# Side-chain changes in a minibinder against an anti-sigma factor antagonist

An isoleucine on one of the target's helices, within reach of two binder helices at once, was the most distinctive residue of the site. The target was an anti-sigma factor antagonist from the Bacteroidota/Chlorobiota group, and the binder was a 72-residue helical minibinder. All structures and binding effects described here were computed, not measured.

Target sequence: MNYTINKIDGIAIFTLNENRLDANISGLVKGEFTALVKENSVRKMVIDLSSVESCDSSGLSTLLVANRLMGSVSGSLRIVCPSKKILTLIKITQLDKVLKLSNSYEEAMSELKLLH

Starting binder: SSESLDEVREILYKQLRKMAKKKFGDFADEIKEFENDTVDFIEWYLRFAGDDDDFAKAFDAILEEAMKELED

Computed backbone of the complex, before any changes:
């Protein structure tokens, strides 16, 4: 699984460099999110899906796990808005009401920097 | 349109609820998420999809079928 984790201004940035967020990698991705929150005490996180073109239900479950993990510690999560395919999936499932989506990395970072 | 989107969401919800009832059988009446709004139910279902391949496969198949109905 190709990914990077950076930390800028107290914000952890998880960047997925895979074409798909799906059942093949969902377990590994969930493990990384769990470690960031529980072992590294991350309280502000960006999930950058800019390179990801598609996602299945296991991928959606992965994003919901991240949202729940961050919520459990009163943290803040932003998901950088991915492909039109993923946006359509999130909209059809109405998970845009649950997940905070950002159109760009810059927007996500700006919004998180305004939080205390 | 928003009306077409709502129709796809209703198909998705109805079919996912049917699949979950089939999986849980007699316990389905004890699962309060079945009476919740569509968003709460889908979020609950996807938590199971992360832990159960059958739920994940059923969700993806039902979604694909619902999307075909919308494209016409």
């Amino acid at each position: 699984m190709n990914y990077t984790i950076n930390k800028i201004d107290g914000i952890a940035i998880f960047t997925l460099n895979e074409n798909r967020l799906d059942a093949n990698i969902s377990g590994l991705v969930k493990g990384e999110f769990t470690a960031l929150v529980k072992e590294n005490s991350v309280r502000k996180m960006v999930i950058d899906l800019s390179s990801v073109e598609s996602c299945d239900s296991s991928g959606l479950s992965t994003l919901l796990v991240a949202n729940r993990l961050m919520g459990s510690v009163s943290g803040s999560l932003r998901i950088v808005c991915p492909s039109k395919k993923i946006l359509t999936l999130i909209k059809i499932t109405q998970l845009d009401k649950v997940l905070k989506l950002s159109n760009s990395y810059e927007e996500a970072m700006s919004e998180l920097k305004l939080l205390h | 349109s928003s009306e077409s989107l709502d129709e796809v969401r209703e198909i998705l919800y109805k079919q996912l609820r049917k699949m979950a009832k089939k999986k849980f059988g007699d316990f389905a009446d004890e699962i309060k998420e079945f009476e919740n709004d569509t968003v709460d139910f889908i979020e609950w279902y996807l938590r199971f999809a992360g832990d159960d391949d059958d739920f994940a496969k059923a969700f993806d198949a039902i979604l694909e079928e619902a999307m075909k109905e919308l494209e016409d």

That isoleucine, target Ile92, lay among Leu89, Thr93 and Leu95, with Leu60, Leu64 and Val98 extending the nonpolar surface. Polar target residues, including Ser57, Arg68 and Gln94, bordered it. Each variant was made from, and compared with, the best design so far, called the reference.

## Ile42Thr + Ala49Val

Ile42Thr + Ala49Val was predicted to bind far more weakly than the reference. In binder helix 3, Ile42 had rested against target Thr93, while Ala49 grazed target Ser58. The variant could not be placed reliably on the target. Lost nonpolar surface at 42 or crowding at 49 could have been responsible.

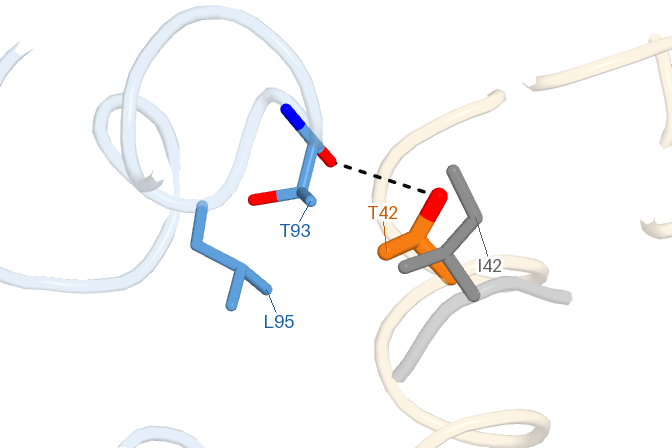
Ile42Thr beside target Thr93 and Leu95, with the old side chain gray, the new one orange and target residues blue. Here and below, any dashes link polar atoms that lie close in one sampled model; the text follows the consensus of the predictions, so the two can differ.

## Ile42Val

Ile42Val alone rendered the binder less potent in the prediction. Valine met target Leu95 instead of Thr93. It keeps isoleucine's branching but is one carbon shorter, so the position probably needed the fuller side chain.

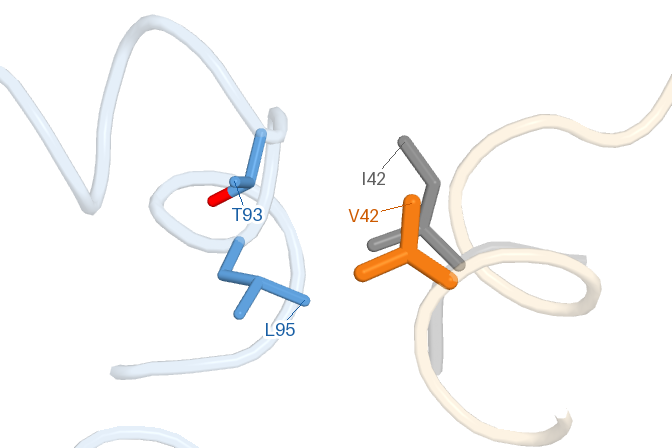
Ile42Val with target Thr93 and Leu95.

## Arg9Leu

All told, the Arg9Leu variant was expected to bind more weakly. From helix 1, Arg9 had hydrogen-bonded to the backbone of target Lys91 and Ile92 and leaned on Gln94. Leucine touched target Thr93 and Gln94 but could not donate those bonds, a likely cause of the loss. Binder Leu63 also left target Leu89.

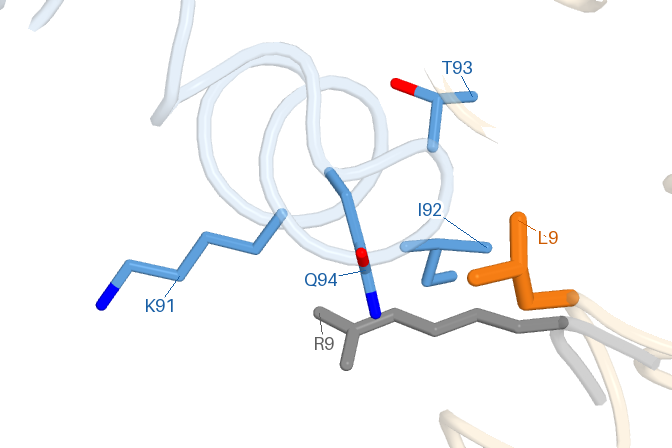
Arg9Leu with target Lys91, Ile92, Thr93 and Gln94.

## Glu43Gln + Arg47Asp

Variant Glu43Gln + Arg47Asp behaved in the model as roughly equivalent to the reference, which was kept. In helix 3, Gln43 preserved the contacts with target Leu64 and Val98, and Asp47 turned a like-charge approach to target Arg68 into a salt bridge. Backbone hydrogen bonds from binder Leu46 and Ala56 to target Ser61 and Ser57 disappeared, possibly offsetting that pairing.

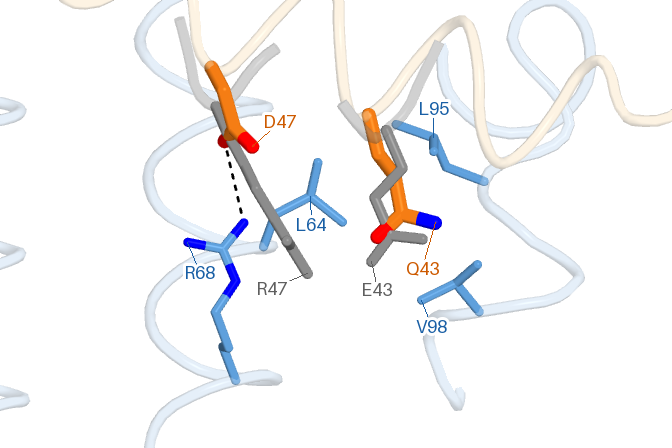
Glu43Gln + Arg47Asp with target Leu64, Arg68, Leu95 and Val98.

## Val39Asp + Asp60His

For Val39Asp + Asp60His, the computed result was a large loss, with no dependable binding arrangement. Val39 of helix 3 had lain against target Gln94. Asp60 of helix 4 had hydrogen-bonded to both backbone and side chain of target Ser57, despite the nearby negative charge of target Asp56. Either introducing a charge at 39 or disrupting those bonds could explain the result.

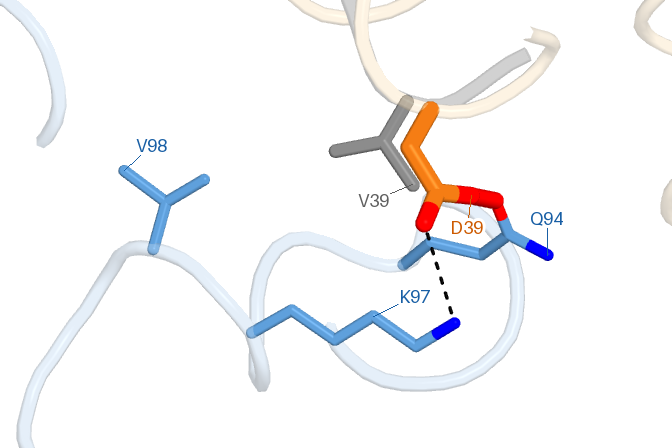
Val39Asp with target Gln94, Lys97 and Val98.

## Ala56Ser

Ala56Ser left predicted potency about the same and was not adopted. The backbone of Ala56, in helix 4, had hydrogen-bonded to target Ser57, whereas serine only brushed target Ser57 and Ser58. Binder Leu12 gained contact with target Ile92 and Thr93. The added hydroxyl apparently offered nothing useful.

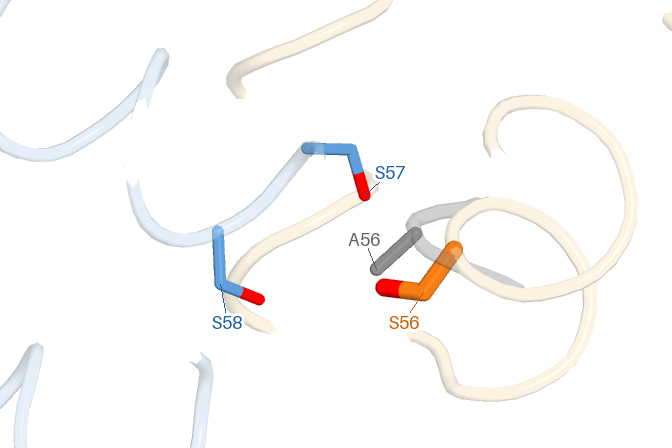
Ala56Ser with target Ser57 and Ser58.

## Glu43Asp + Arg47His

Overall, the Glu43Asp + Arg47His variant was modelled as binding more weakly. Asp43 formed a salt bridge with target Arg68 and kept Leu64, but no longer reached Val98. His47 lay against target Arg68 and hydrogen-bonded to it. These polar gains may not have repaid the shorter reach at 43, although the changes were not separated.

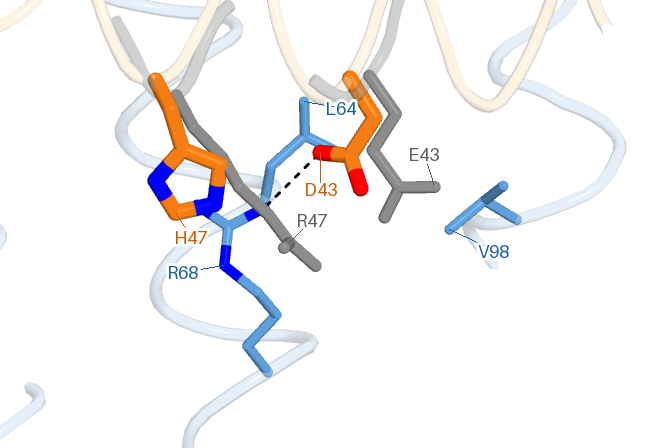
Glu43Asp + Arg47His with target Leu64, Arg68 and Val98.

## Arg47Asp + Gly50Asp

Variant Arg47Asp + Gly50Asp was predicted to be an improved binder and became the reference. Asp47 again replaced repulsion with a salt bridge to target Arg68. Gly50 had scarcely reached target Lys30 and Ser61, but Asp50 formed a salt bridge with the first and a hydrogen bond with the second. Both acids complemented this positively charged edge. The earlier tie involving Asp47 suggested that Asp50 mattered, but neither was tested alone.

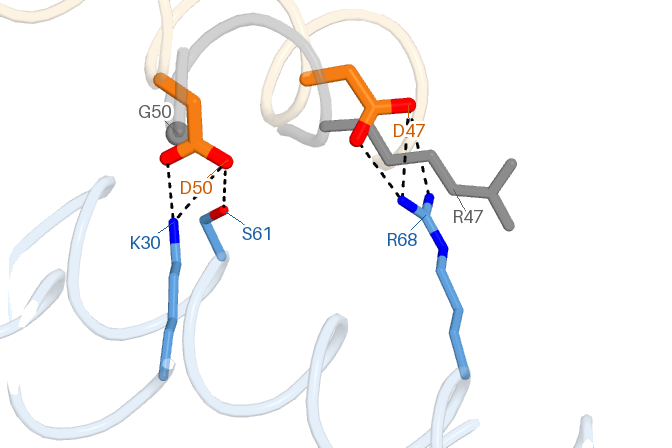
Arg47Asp + Gly50Asp with target Lys30, Ser61 and Arg68.

## Asp72Asn

Asp72Asn gave a computed gain over the reference and was carried forward. Neither residue at the binder's C-terminus touched the target consistently. Elsewhere, a hydrogen bond to target Gln94 passed from binder Thr38 to the backbone of binder Asp37, and binder Val39 exchanged target Lys97 for Leu95. The contacts did not clearly explain the gain.

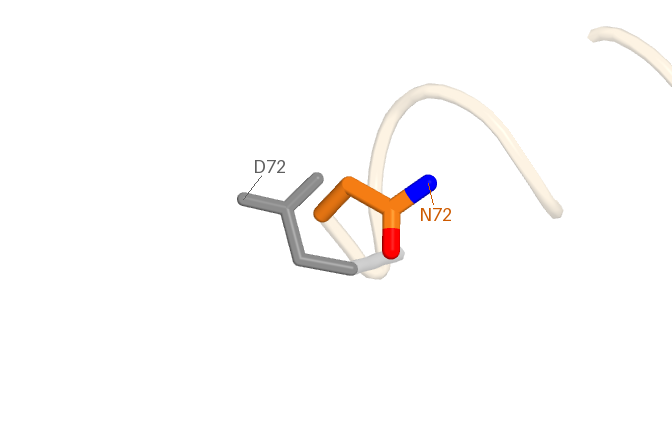
Asp72Asn, with no target residue close enough to be drawn.

## Glu43Gln

Glu43Gln alone made the binder neither more nor less potent in the prediction, and Glu43 stayed. In this reference, glutamate touched target Leu64 and formed a salt bridge with Arg68. Glutamine gave up the bridge but reached target Val98 as well as Leu64. Length therefore seemed to matter more than charge here.

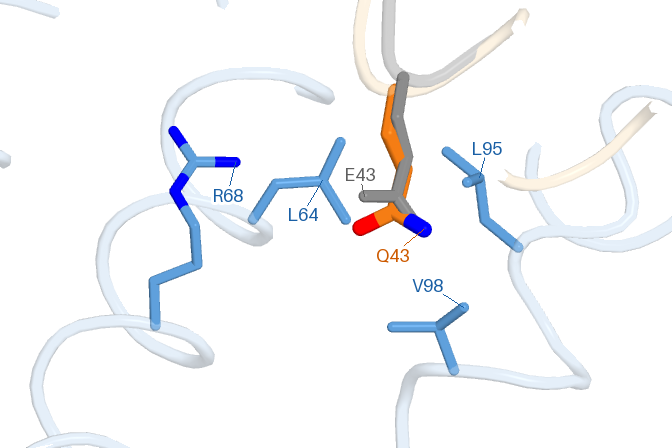
Glu43Gln with target Leu64, Arg68, Leu95 and Val98.

## Leu5Trp + Asp60Gly

The Leu5Trp + Asp60Gly variant was expected to bind far more weakly, and its position on the target was uncertain. Leu5 of helix 1 had touched target Ile92, where tryptophan may have been too bulky. Glycine removed the side chain that bonded to target Ser57 and also tends to destabilize helices. Either change could have sufficed.

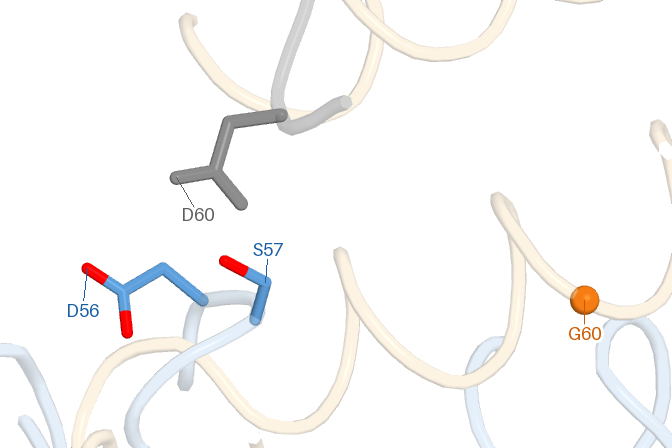
Asp60Gly with target Asp56 and Ser57, the variant laid onto the earlier design's pose.

## Leu12Ile + Asp37Arg

Variant Leu12Ile + Asp37Arg behaved as a compromised binder in the model. In helix 1, Ile12 still met target Ile92. The loop residue Asp37 had bonded through its backbone to target Gln94, whereas Arg37 made no lasting contact, and binder Ile42 lost target Leu95. The charge reversal may have shifted the loop, or isoleucine may have suited the helix less well.

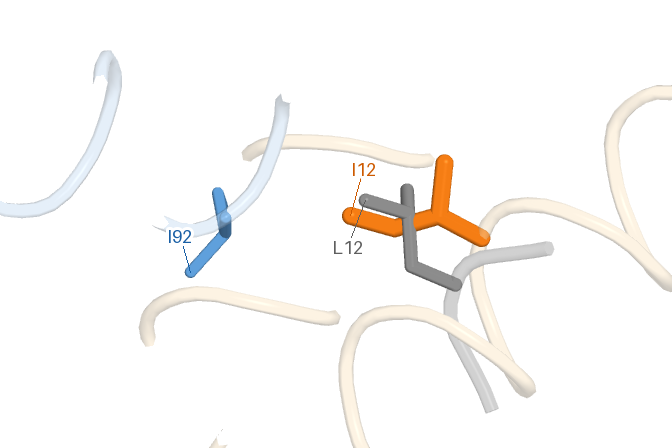
Leu12Ile with target Ile92.

## Phe59Tyr

For Phe59Tyr, the prediction was a large loss relative to the reference. Both rings, in helix 4, lay against target Ser57, while binder Tyr13 and Asp37 lost their hydrogen bonds to target Gln94. The only chemical difference was a hydroxyl, so the ring probably occupied a snug, nonpolar space that could not accommodate it.

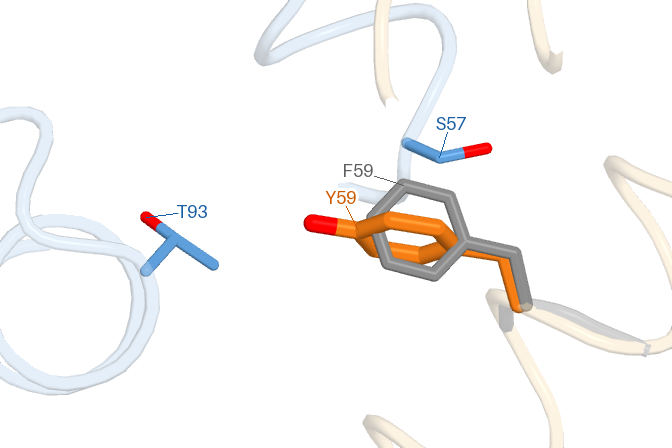
Phe59Tyr with target Ser57 and Thr93.

## Arg9Asn + Val39Leu

Arg9Asn + Val39Leu lowered the binder's predicted potency. Asn9 hydrogen-bonded to target Gln94 and the Ile92 backbone, replacing arginine's bond to the Lys91 backbone. Leu39 added target Lys97 to valine's contacts with Gln94, Leu95 and Val98. However, binder Leu5 and Leu12 both lost target Ile92, suggesting that helix 1 had shifted, though neither change could be singled out.

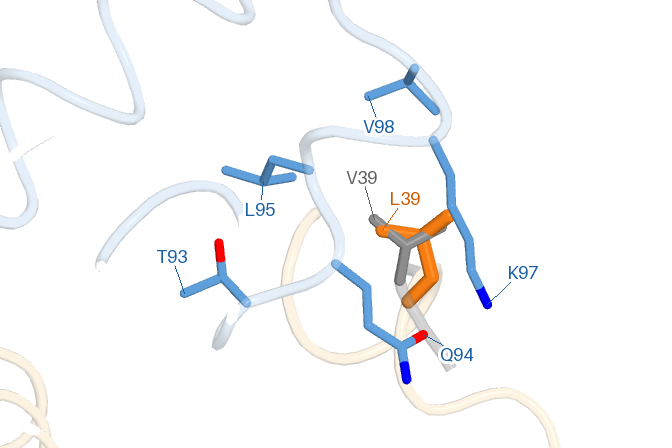
Val39Leu with target Thr93, Gln94, Leu95, Lys97 and Val98.

## Phe59His + Leu70Arg

All told, the Phe59His + Leu70Arg variant was computed to bind far more weakly, with no trustworthy placement on the target. Phe59 had lain against target Ser57, and Leu70, late in helix 4, against target Ile92. Both replacements put polar groups where nonpolar ones had been. The result agreed with the sensitivity of position 59 to tyrosine, but Arg70 may also have contributed.

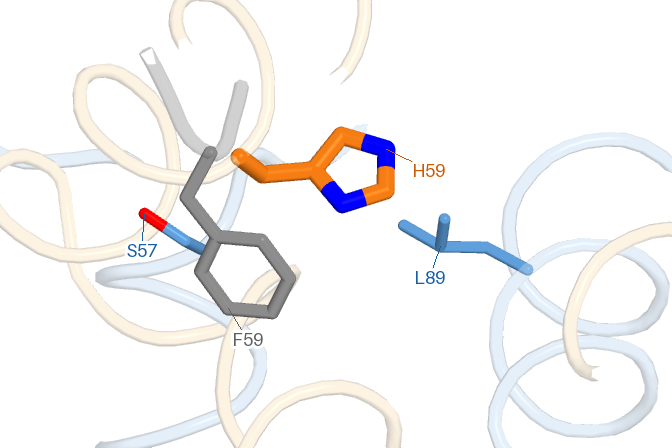
Phe59His with target Ser57 and Leu89, the variant laid onto the earlier design's pose.

## Ala66Leu + Met67Tyr

Variant Ala66Leu + Met67Tyr was modelled as an improved binder and became the reference. In helix 4, Leu66 only skimmed target Ile92, as alanine had. Tyr67 kept methionine's contacts with target Lys85, Thr88 and Leu89 but not Ile92, which binder Val8 now touched. Binder Arg9 gained a salt bridge with target Asp96, while several contacts with target Gln94 vanished. A broad ring at 67 or firmer internal packing from Leu66 might have helped.

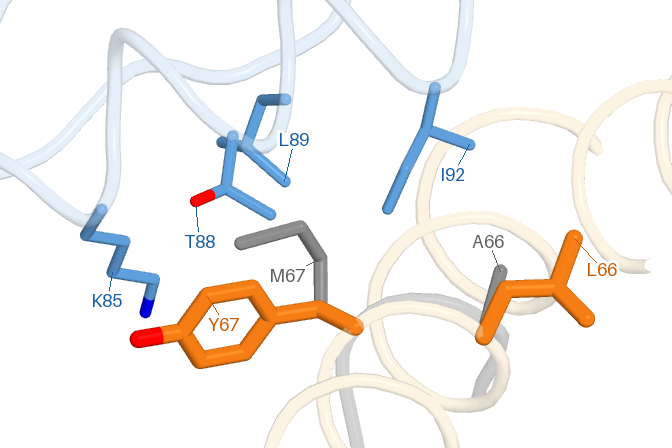
Ala66Leu + Met67Tyr with target Lys85, Thr88, Leu89 and Ile92.

## Leu70Phe

Leu70Phe gave predicted parity with the reference and was not retained. Phenylalanine kept leucine's contact with target Ile92 and added Thr88. The position apparently tolerated a larger nonpolar group without benefiting from it.

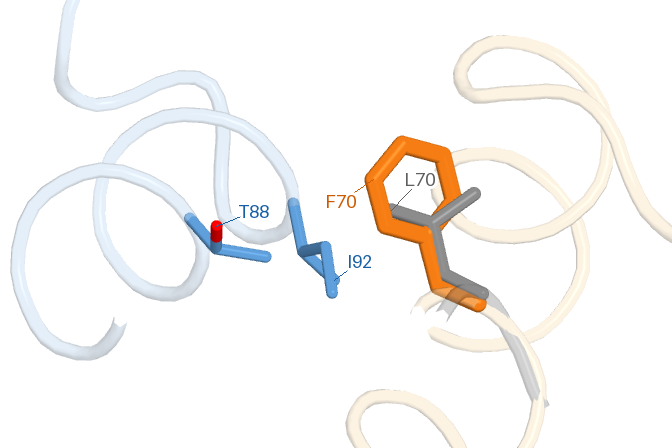
Leu70Phe with target Thr88 and Ile92.

## Val39Ile + Leu70Asp

Val39Ile + Leu70Asp rendered the binder far less potent in the prediction. Ile39 settled against target Gln94 and Lys97, which valine only grazed in this reference. Asp70 lost target Ile92, binder Leu63 lost target Ile92 and Thr93, and binder Glu43 lost target Val98. A carboxylate is a poor partner for isoleucine and plausibly loosened helix 4 from the site.

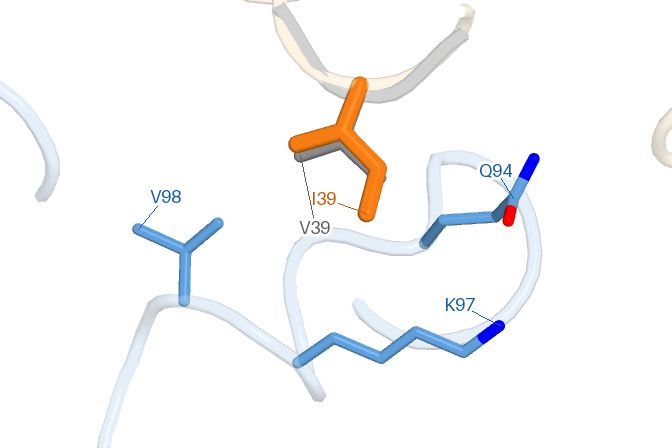
Val39Ile with target Gln94, Lys97 and Val98.

## Val39Ile + Glu43Gln

On balance, the Val39Ile + Glu43Gln variant was expected to bind no differently, so the reference stood. Ile39 again met target Gln94 and Lys97. Gln43 retained target Leu64 and Val98 and added a hydrogen bond to Arg68. Because Ile39 was tolerated here, Asp70 was the likelier cause of the preceding loss.

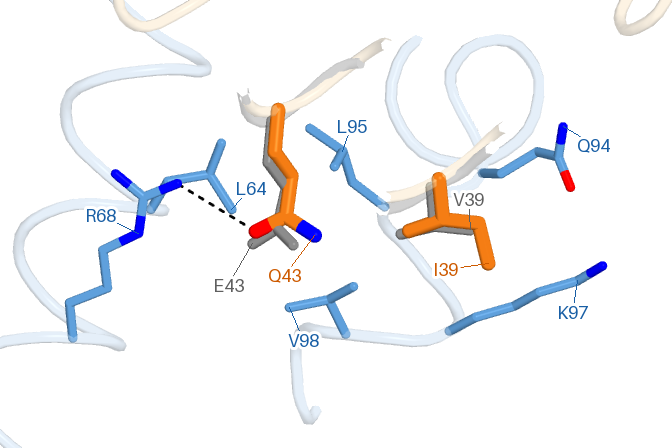
Val39Ile + Glu43Gln with target Leu64, Arg68, Gln94, Leu95, Lys97 and Val98.

## The resulting design

The best design carried Arg47Asp + Gly50Asp + Ala66Leu + Met67Tyr + Asp72Asn. It was predicted to bind far better than the starting binder, with a confidently modelled interface.

Final binder: SSESLDEVREILYKQLRKMAKKKFGDFADEIKEFENDTVDFIEWYLDFADDDDDFAKAFDAILEELYKELEN

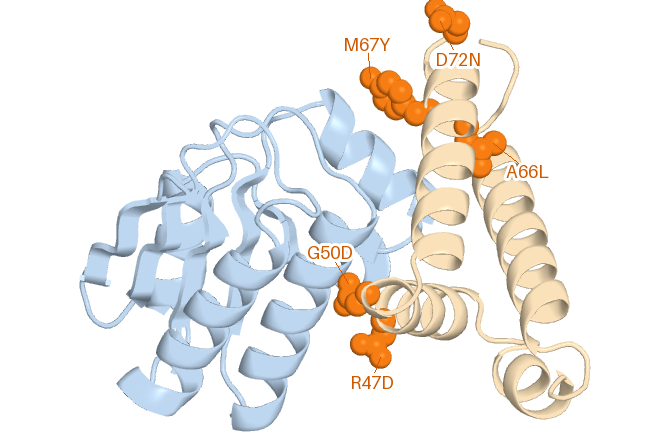
The whole final complex, with the target pale blue, the binder pale orange and side chains that differ from the start as orange spheres.

## What the target wants from a binder

The predictions favored a nonpolar cover over target Ile92 and its neighbors, supplied by binder Leu5, Val8, Leu12, Leu63 and leucine or phenylalanine at 70. They preferred isoleucine to valine at 42, against target Thr93, and strongly preferred phenylalanine to tyrosine at 59, against target Ser57, Leu60 and Thr93. Binder Leu46 and a long side chain at 43, glutamate or glutamine, covered target Leu64. Tyr67, introduced together with Leu66, lay along target Lys85, Thr88 and Leu89.

Around this core, the predictions favored matched polar partners. Binder Asp47 and Asp50 paired with target Arg68 and Lys30, and binder Glu64 with target Lys85. Binder Arg9 reached the target's Lys91 backbone and Asp96. Binder Asp60 bonded to target Ser57, and both variants replacing it fared very poorly, though each carried another change.

The computed results argued against shortening residue 42, replacing Arg9, adding polarity at 59 and, less directly, placing a charge at 70. Extra contacts alone did not ensure a predicted gain, particularly when established ones were lost.